A lone proline sat within a helix of the target, an ESAT-6-like protein from Paenibacillus, at a site otherwise rich in charged and polar side chains. The binder facing this helical surface was an antibody Fv. All structures and binding effects described here were computed rather than measured, and they may be mistaken.

Target sequence: MELMAMNLSVSYESLNTKSSEMTKHKDSFDTLIVQAKNTINGLTEAWQSDAQVQYKQRFDELQPTFEKFSQMLDEYAKFLKTSSEHYKSADEAVKRAAQGF

Starting antibody: VH: EVQLQESGPSLVKPSQTLSLTCSVTGDSVSSDRWSWIRKFPGNKLEYMGYISLFGFTEYHPSLKSRISITRDTSKNQYYLQLNSVTTEDTATYYCASNGLEVWGAGTTVTVSS VL: DIVLTQSPATLSVTPGDSVSLSCRASQSVLYKLHWYQQKSHESPRLLIKYATTRASGIPSRFSGSGSGTDFTLSINSVETEDFGMYFCQQSKSWPETFGGGTKLEIK

Folding the sequences together gives this model.
Amino acid sequence: MELMAMNLSVSYESLNTKSSEMTKHKDSFDTLIVQAKNTINGLTEAWQSDAQVQYKQRFDELQPTFEKFSQMLDEYAKFLKTSSEHYKSADEAVKRAAQGF
Amino acid sequence: EVQLQESGPSLVKPSQTLSLTCSVTGDSVSSDRWSWIRKFPGNKLEYMGYISLFGFTEYHPSLKSRISITRDTSKNQYYLQLNSVTTEDTATYYCASNGLEVWGAGTTVTVSS
Amino acid sequence: DIVLTQSPATLSVTPGDSVSLSCRASQSVLYKLHWYQQKSHESPRLLIKYATTRASGIPSRFSGSGSGTDFTLSINSVETEDFGMYFCQQSKSWPETFGGGTKLEIK
């Protein structure tokens, strides 16, 4: 029990904080994509060139890729959250066992 | 082409466990996110939860104490288990692909005595 | 939870009319708003993803617009096969939620 406590550089509170940070990164990415899409759409309305239309089409075709990346960030945040809850539960079980001996 | 098909009982008694299977063809259950959705009488839809390609699950908060979503890669299936059902769980249950782009045909489950 | 409010609840039209269906979110969902059609005894069918992108195989008479909290599904020249229920759905925040639906029916 005491030797296992030596690995305290990773705490459930630290994992929870990193989870929140990753969620913020996911939200920033999603917002950036909206902003880029709006900029490109504004150009197409003001500038009718064949090259601009093709770049917009290529950007729109990347939408599934952007969503898979956003999902990965979200799932990583949830992995950190779940891991935090697991370590918290295990730490509480050890404390209960020590008290009831 | 991805196709999904639900299977399981159409009638379940209160307090029992509802178990449904989704059979997937045209893609692997380990390669994407897969979801369970239900539609209540009165046209209310609820996103019950999903299992990710990494095997992580996320559940609707109102169901978290009694829901489980699992998968079997060898059968290319994933499963819904809903414990301690009540008449309020009467609904049509759908499995769906990532982004809810492809839906199964749906299976109607009635919870009654 | 993000609440999606669809209006009107019922829309009675004649084939050939053009219509707009509204979906309003209780907080911003950015562009992560999707539209589904469900006909009687059928599964939902994805029409529009990410506010404006038609899903594969969806006729061009369907279009979506909006971002943030206000979204519109437009159907130009309604056809007889278009009657049924329409739902919006957000994928911005968990739990992902659906609107209450708009019934499009023949006048």
């Amino acid at each position: 029990m005491e030797l296992m406590a030596m690995n305290l550089s990773v705490s459930y509170e630290s994992l929870n904080t990193k989870s929140s940070e990753m969620t913020k990164h996911k939200d920033s990415f999603d917002t950036l994509i909206v902003q880029a899409k709006n900029t490109i759409n504004g150009l197409t309305e003001a500038w009718q060139s064949d090259a601009q239309v093709q770049y917009k089409q290529r950007f729109d075709e990347l939408q599934p890729t952007f969503e898979k990346f956003s999902q990965m960030l979200d799932e990583y945040a949830k992995f950190l959250k779940t891991s935090s809850e697991h370590y918290k539960s295990a730490d509480e079980a050890v404390k209960r066992a020590a008290q009831g001996f | 082409e991805v196709q999904l098909q639900e299977s399981g009982p159409s009638l379940v008694k209160p307090s029992q466990t509802l178990s449904l299977t989704c059979s997937v063809t045209g893609d692997s259950v380990s390669s994407d996110r897969w979801s369970w959705i239900r539609k209540f009488p009165g046209n209310k839809l609820e996103y019950m939860g999903y299992i990710s390609l990494f095997g992580f699950t996320e559940y609707h908060p109102s169901l978290k104490s009694r829901i489980s979503i699992t998968r079997d890669t060898s059968k290319n299936q994933y499963y819904l288990q809903l414990n301690s059902v009540t008449t309020e769980d009467t609904a049509t249950y759908y499995c769906a692909s990532n982004g809810l782009e492809v839906w199964g045909a749906g299976t109607t489950v009635t919870v009654s005595s | 939870d993000i609440v999606l409010t669809q209006s009107p609840a019922t829309l009675s039209v004649t084939p050939g009319d053009s219509v707009s269906l509204s979906c309003r979110a209780s907080q911003s969902v950015l562009y992560k708003l999707h539209w589904y059609q469900q006909k009687s005894h059928e599964s939902p069918r994805l029409l529009i993803k990410y506010a404006t992108t038609r899903a594969s195989g969806i006729p061009s008479r369907f279009s979506g617009s909006g971002s943030g909290t206000d979204f519109t599904l437009s159907i130009n020249s309604v056809e007889t096969e278009d009657f049924g229920m329409y739902f919006c759905q957000q994928s911005k925040s968990w739990p992902e939620t659906f609107g209450g639906g708009t019934k499009l029916e023949i006048k």

Antibody residues carry H: for the heavy chain or L: for the light, and target residues have no prefix. Numbering runs sequentially along each chain.

At the start, the heavy chain formed salt bridges from H:Asp32 to Lys68, H:Arg33 to Glu75 and H:Glu58 to Lys78. In the light chain, L:Lys32 paired with Asp30 and Glu67, L:Tyr31 rested on Val34, and L:Tyr50 lay against Gln63 and Glu67, near the proline, Pro64. Each mutant was made from, and compared with, the best design so far, called the parent sequence.

With histidine in place of H:Ser52, the modelled complex seemed more loosely bound. The serine, in CDR-H2, had only grazed Glu75, and the mutant could not be placed on the target with confidence. There was little contact to lose, so the ring may simply have been too bulky.

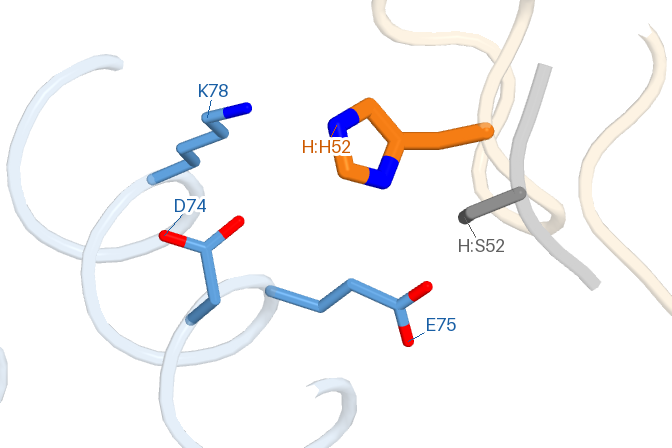
Histidine (new, orange) in place of H:Ser52 (old, gray), with target residues Asp74, Glu75 and Lys78 in blue. Throughout, dashed lines are the polar contacts of just the one model drawn; the text goes by what most predictions agree on, which may be fewer bonds.

Arginine in place of H:Glu58 lowered the predicted affinity. This CDR-H2 glutamate lay close to the like-charged Asp74, but it also leaned on Lys78 and formed a salt bridge with it. The mutant gave no reliable binding geometry. Reversing the charge plausibly cost more at Lys78 than it could recover at Asp74.

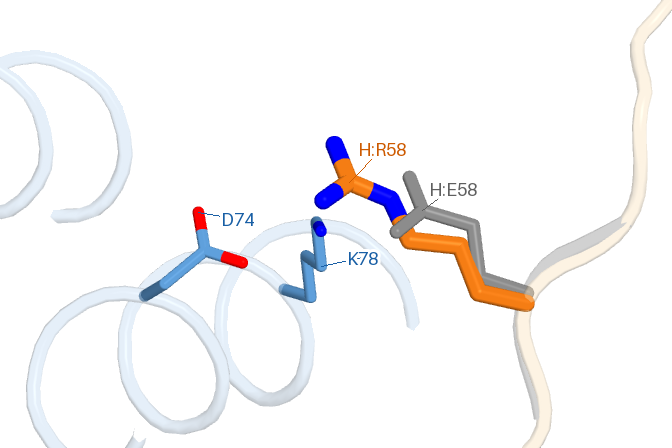
Arginine in place of H:Glu58, laid onto the parent's pose beside Asp74 and Lys78.

When aspartate was put in place of L:Thr52, binding was predicted to strengthen greatly. The threonine, in CDR-L2, had hardly reached Lys37, whereas aspartate formed a salt bridge with it and a hydrogen bond to Asn41. These apparently outweighed the nearby negative charge of Asp60. Elsewhere, L:Thr53 engaged Asp60 and Gln63, and H:Phe54 met Met72, although L:Lys32 lost its packing against Asp30. This mutant became the parent sequence.

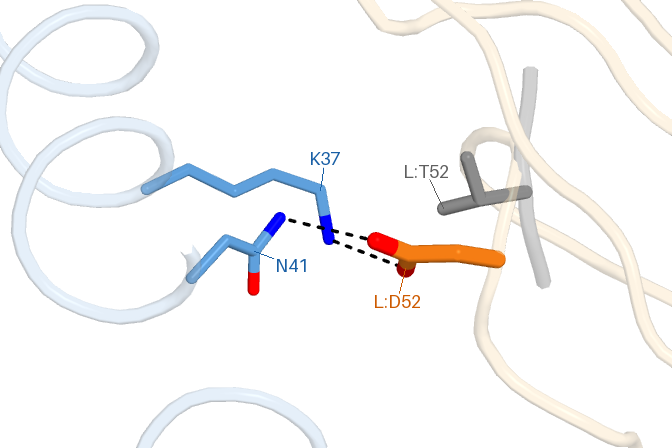
Aspartate in place of L:Thr52, with Lys37 and Asn41.

As for phenylalanine in place of H:Ser52, the antibody was expected to bind more loosely. In the new parent sequence, the serine hydrogen-bonded to Glu75. The ring instead packed against Gln71, Met72 and Glu75, while H:Phe54 left Met72 and L:Lys32 lost its hydrogen bond to Ser70. The added surface seemed a poor exchange for those interactions.

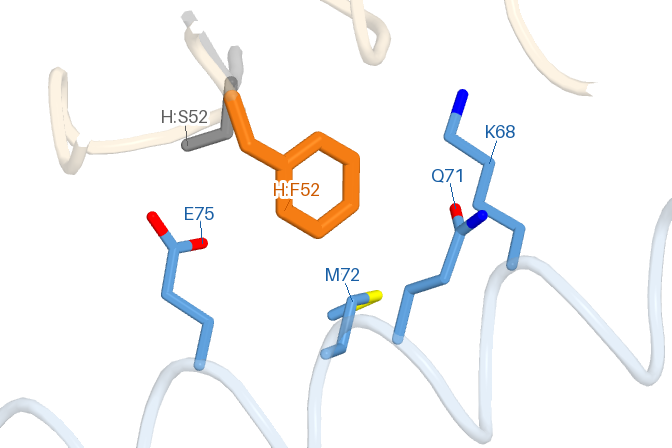
Phenylalanine in place of H:Ser52, among Lys68, Gln71, Met72 and Glu75.

With tryptophan in place of L:Tyr31, the computed complex looked less tightly held. The CDR-L1 tyrosine had lain along Val34, Lys37 and Asn38, hydrogen-bonding to the last. Tryptophan kept Val34 and Lys37 and reached Asp30 and Ile33, but gave up Asn38, and H:Phe54 lost Met72. The polar contact may have been worth more than a broader ring.

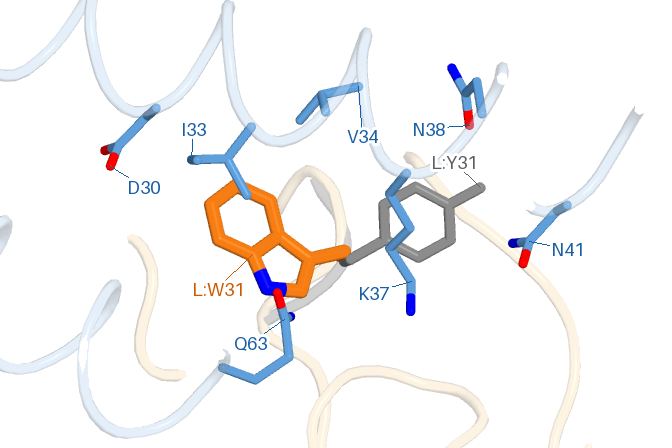
Tryptophan in place of L:Tyr31, near Asp30, Ile33, Val34, Lys37 and Asn38.

Valine in place of L:Tyr31 sent the predicted affinity down. The short side chain touched only Val34, and the hydrogen bond from L:Thr53 to Gln63 disappeared. Both a larger and a smaller residue had now lost Asn38, suggesting that tyrosine's combination of reach and hydrogen bonding suited this spot.

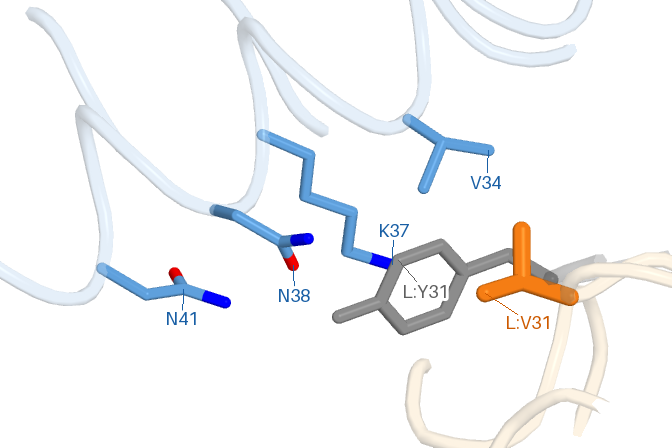
Valine in place of L:Tyr31, with Val34, Lys37, Asn38 and Asn41.

When phenylalanine stood in place of L:Tyr50, the hold on the target was expected to strengthen. Either ring at this CDR-L2 position covered Gln63, Pro64 and Glu67, but the mutant added a backbone hydrogen bond to Lys37. The hydroxyl thus appeared dispensable here, and removing it may have let the loop settle more favorably. The substitution was carried forward.

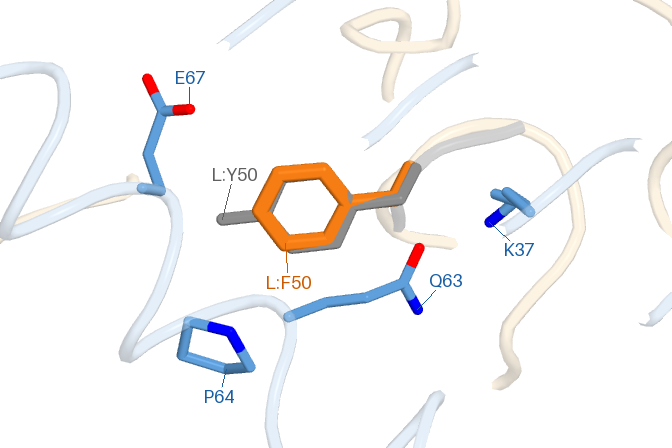
Phenylalanine in place of L:Tyr50, with Lys37, Gln63, Pro64 and Glu67.

For alanine in place of L:Asp52 together with proline in place of L:Thr53, the prediction was much looser binding. Neither new residue kept a stable contact, so the aspartate's bonds to Lys37 and Asn41 vanished along with the threonine's contacts at Asp60 and Gln63. L:Phe50 also lost Lys37 and Pro64, and L:Lys32 stopped packing against Glu67. Proline restricts the backbone and may have distorted the loop, but the two effects could not be separated.

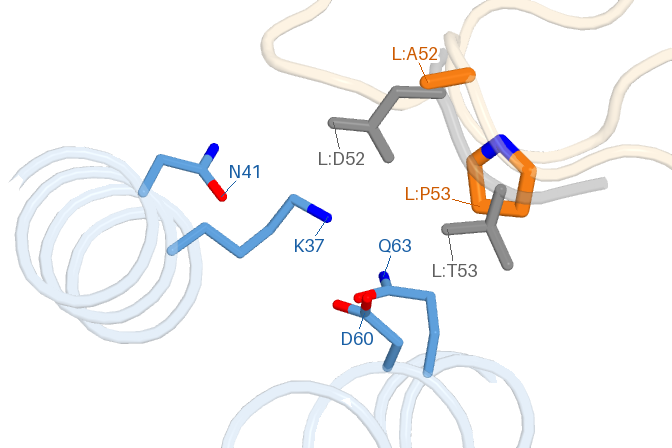
Alanine and proline in place of L:Asp52 and L:Thr53, with Lys37, Asn41, Asp60 and Gln63.

With histidines in place of both H:Arg33 and L:Asp52, the modelled complex seemed far more loosely bound. The CDR-H1 arginine had rested on Gln71 and paired with Glu75, just as the aspartate had paired with Lys37. No trustworthy arrangement emerged for the mutant. Histidine is mostly uncharged at neutral pH and probably sustained neither salt bridge, though each substitution's share was unknown.

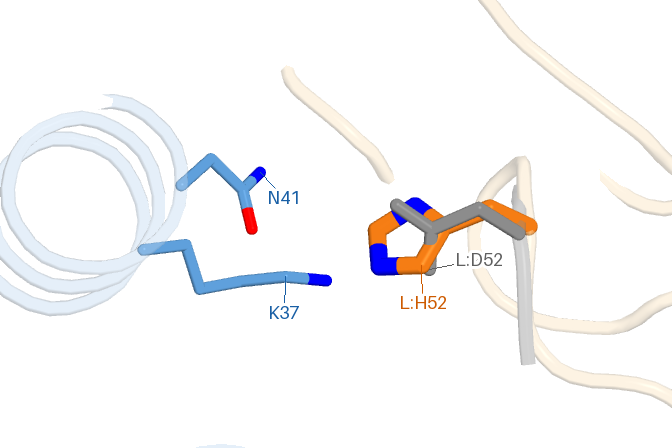
Histidine in place of L:Asp52, with Lys37 and Asn41.

Tyrosine in place of H:Phe54 brought a steep fall in predicted affinity. The CDR-H2 phenylalanine had lain against Met72, and the mutant's position on the target was uncertain. A hydroxyl at the tip of the ring may have been hard to accommodate, but the contacts did not explain so large an effect.

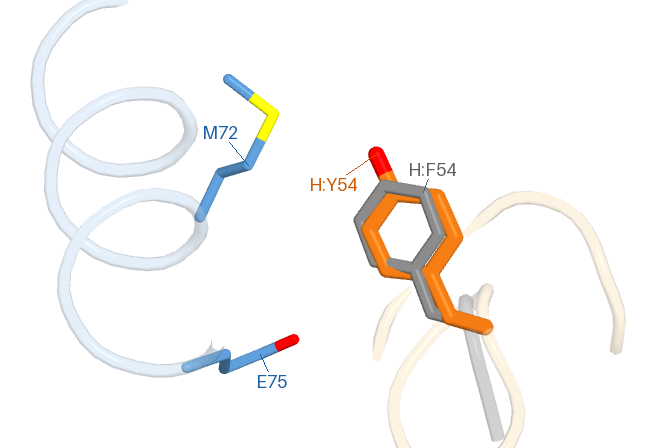
Tyrosine in place of H:Phe54, laid onto the parent's pose beside Met72 and Glu75.

When glutamate was put in place of H:Asp32 and arginine in place of H:Tyr50, binding was predicted to weaken sharply. The CDR-H1 aspartate had paired with Lys68, while the CDR-H2 tyrosine only brushed Glu75. The mutant had no dependable placement. Glutamate kept the charge but added length, and arginine introduced a positive charge, so either might have upset the local pairing.

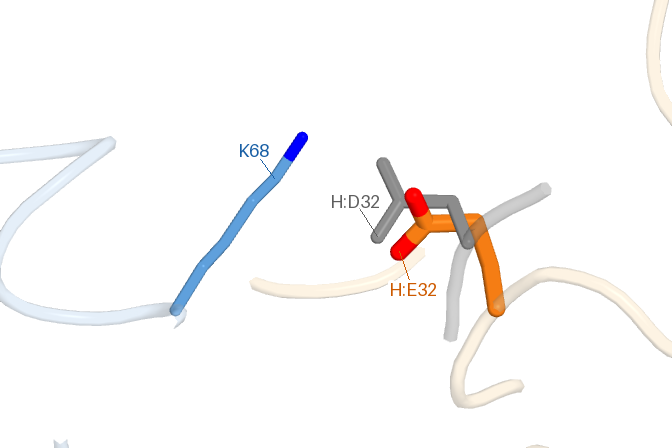
Glutamate in place of H:Asp32, with Lys68.

As for isoleucine in place of L:Thr53, the mutant was expected to bind about as well as the parent sequence. Isoleucine still touched Asp60 and exchanged the hydrogen bond to Gln63 for packing. Meanwhile H:Arg33 lost its salt bridge to Glu75, L:Tyr31 its packing against Asn38, and L:Asp52 its bond to Asn41. The new packing perhaps offset these losses. Threonine was retained.

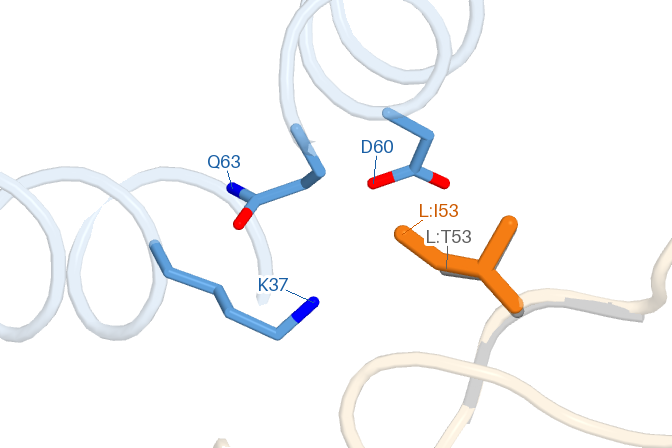
Isoleucine in place of L:Thr53, with Lys37, Asp60 and Gln63.

With isoleucine in place of L:Phe50 and leucine in place of L:Ser91, the computed complex appeared more loosely bound. Isoleucine kept Gln63 and Glu67 but lost Pro64 and the backbone bond to Lys37. In CDR-L3, leucine, like serine, scarcely met Glu67. L:Lys32 regained its packing against Asp30, while CDR-H2 shed contacts with Met72 and Glu75. A flat ring may have fitted the proline better, although neither substitution was tested alone.

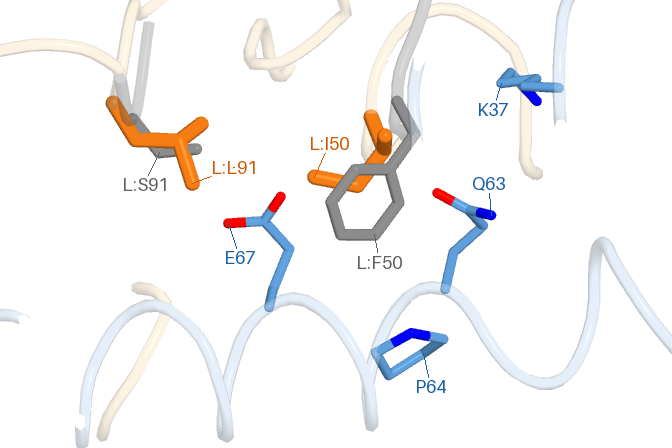
Isoleucine and leucine in place of L:Phe50 and L:Ser91, with Lys37, Gln63, Pro64 and Glu67.

Leucine in place of L:Asp52 drove the predicted affinity far down. The bonds to Lys37 and Asn41 gave way to packing against Val34 and Asn38, and the antibody shifted on the target. The heavy chain gained polar contacts with Lys68, Asp74 and Lys78, but H:Asn98 let go of Gln71 and L:Leu30 of Val34. Because leucine is roughly aspartate's shape, this single substitution pointed to the carboxylate as the important feature.

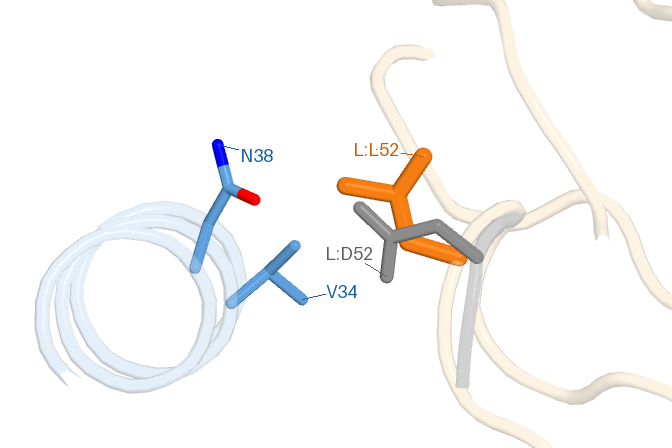
Leucine in place of L:Asp52, with the parent laid onto the new pose beside Val34 and Asn38.

When serine stood in place of H:Phe54 and phenylalanine in place of L:Trp94, binding was predicted to strengthen. Serine traded the ring's contact with Met72 for a hydrogen bond to Glu75, whose carboxylate is a natural partner for a hydroxyl. In CDR-L3, both the old and new rings only skimmed Lys78. The new bond offered a plausible explanation, but the credit belonged to the pair, and both entered the parent sequence.

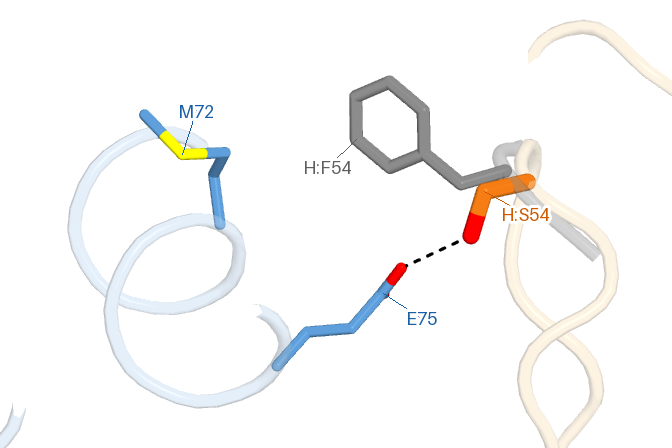
Serine in place of H:Phe54, with Met72 and Glu75.

For phenylalanine in place of H:Asn98 with alanine in place of L:Ser91, predicted binding stayed about level. In CDR-H3, a hydrogen bond to Gln71 was replaced by packing across Pro64, Glu67, Lys68 and Gln71, while alanine, like serine, remained at the fringe of Glu67. H:Arg33 gained a hydrogen bond to Gln71, and L:Asp52 lost both its bond to Asn41 and its unfavorable closeness to Asp60. Gains and losses seemed to cancel, and neither substitution was kept.

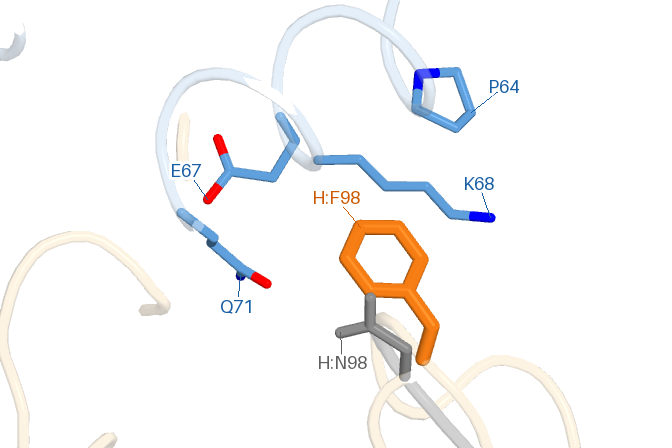
Phenylalanine in place of H:Asn98, with Pro64, Glu67, Lys68 and Gln71.

With lysine in place of H:Ser52, the modelled complex seemed less tightly bound. Lysine lay against Glu75 and turned the serine's hydrogen bond into a salt bridge, but H:Asp32 lost its bridge to Lys68 and H:Asn98 its bond to Gln71. As with histidine and phenylalanine here, size was the likely difficulty, even with a complementary charge.

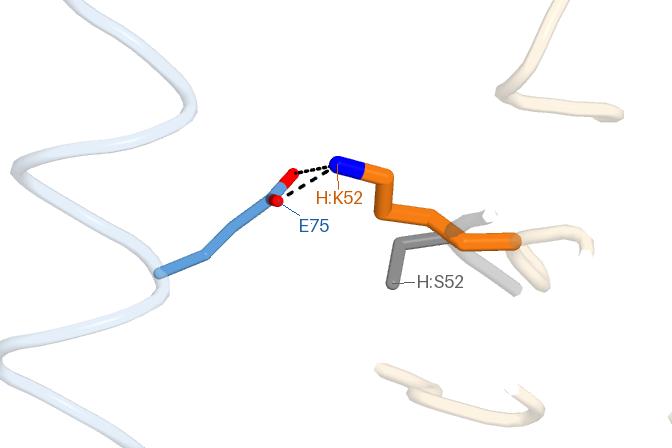
Lysine in place of H:Ser52, with Glu75.

The best design overall carried aspartate in place of L:Thr52, phenylalanine in place of L:Tyr50, serine in place of H:Phe54 and phenylalanine in place of L:Trp94. It was predicted to bind far better than the starting antibody, and its interface was modelled with confidence.

Final antibody: VH: EVQLQESGPSLVKPSQTLSLTCSVTGDSVSSDRWSWIRKFPGNKLEYMGYISLSGFTEYHPSLKSRISITRDTSKNQYYLQLNSVTTEDTATYYCASNGLEVWGAGTTVTVSS VL: DIVLTQSPATLSVTPGDSVSLSCRASQSVLYKLHWYQQKSHESPRLLIKFADTRASGIPSRFSGSGSGTDFTLSINSVETEDFGMYFCQQSKSFPETFGGGTKLEIK

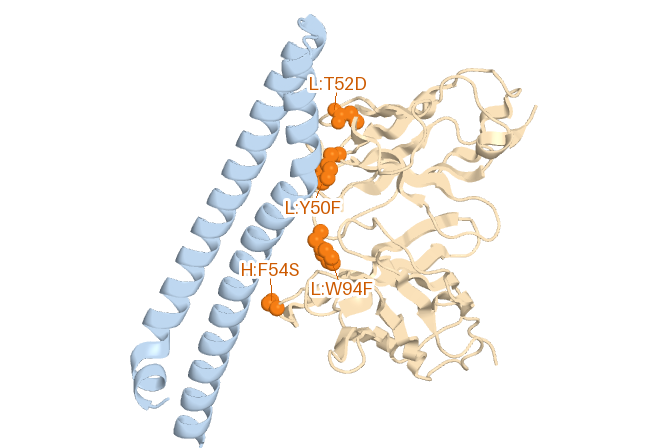
The whole final complex, with the target pale blue, the antibody pale orange and the side chains that differ from the start as orange spheres.

On the light chain, the predictions most clearly favored aspartate at L:52, facing Lys37 and Asn41. They also favored phenylalanine at L:50 over Pro64 and tyrosine at L:31 reaching Asn38, while L:53 accepted threonine or isoleucine. L:Lys32 linked Asp30, Glu67 and Ser70 in the final model, though it was never varied.

On the heavy chain, they favored surrounding Glu75 with hydrogen-bond donors: H:Arg33, a small serine at H:52, and a serine at H:54 that was tested only alongside L:Phe94. Acidic residues at H:32 and H:58 answered Lys68 and Lys78, although the evidence for H:32 and H:33 also came from paired substitutions. The changes to avoid, by these predictions, were bulk at H:52, tyrosine at H:54, arginine at H:58 and loss of the carboxylate at L:52. On this polar, helical face, modelled binding generally gained more from well-placed charges and hydrogen bonds than from added hydrophobic surface.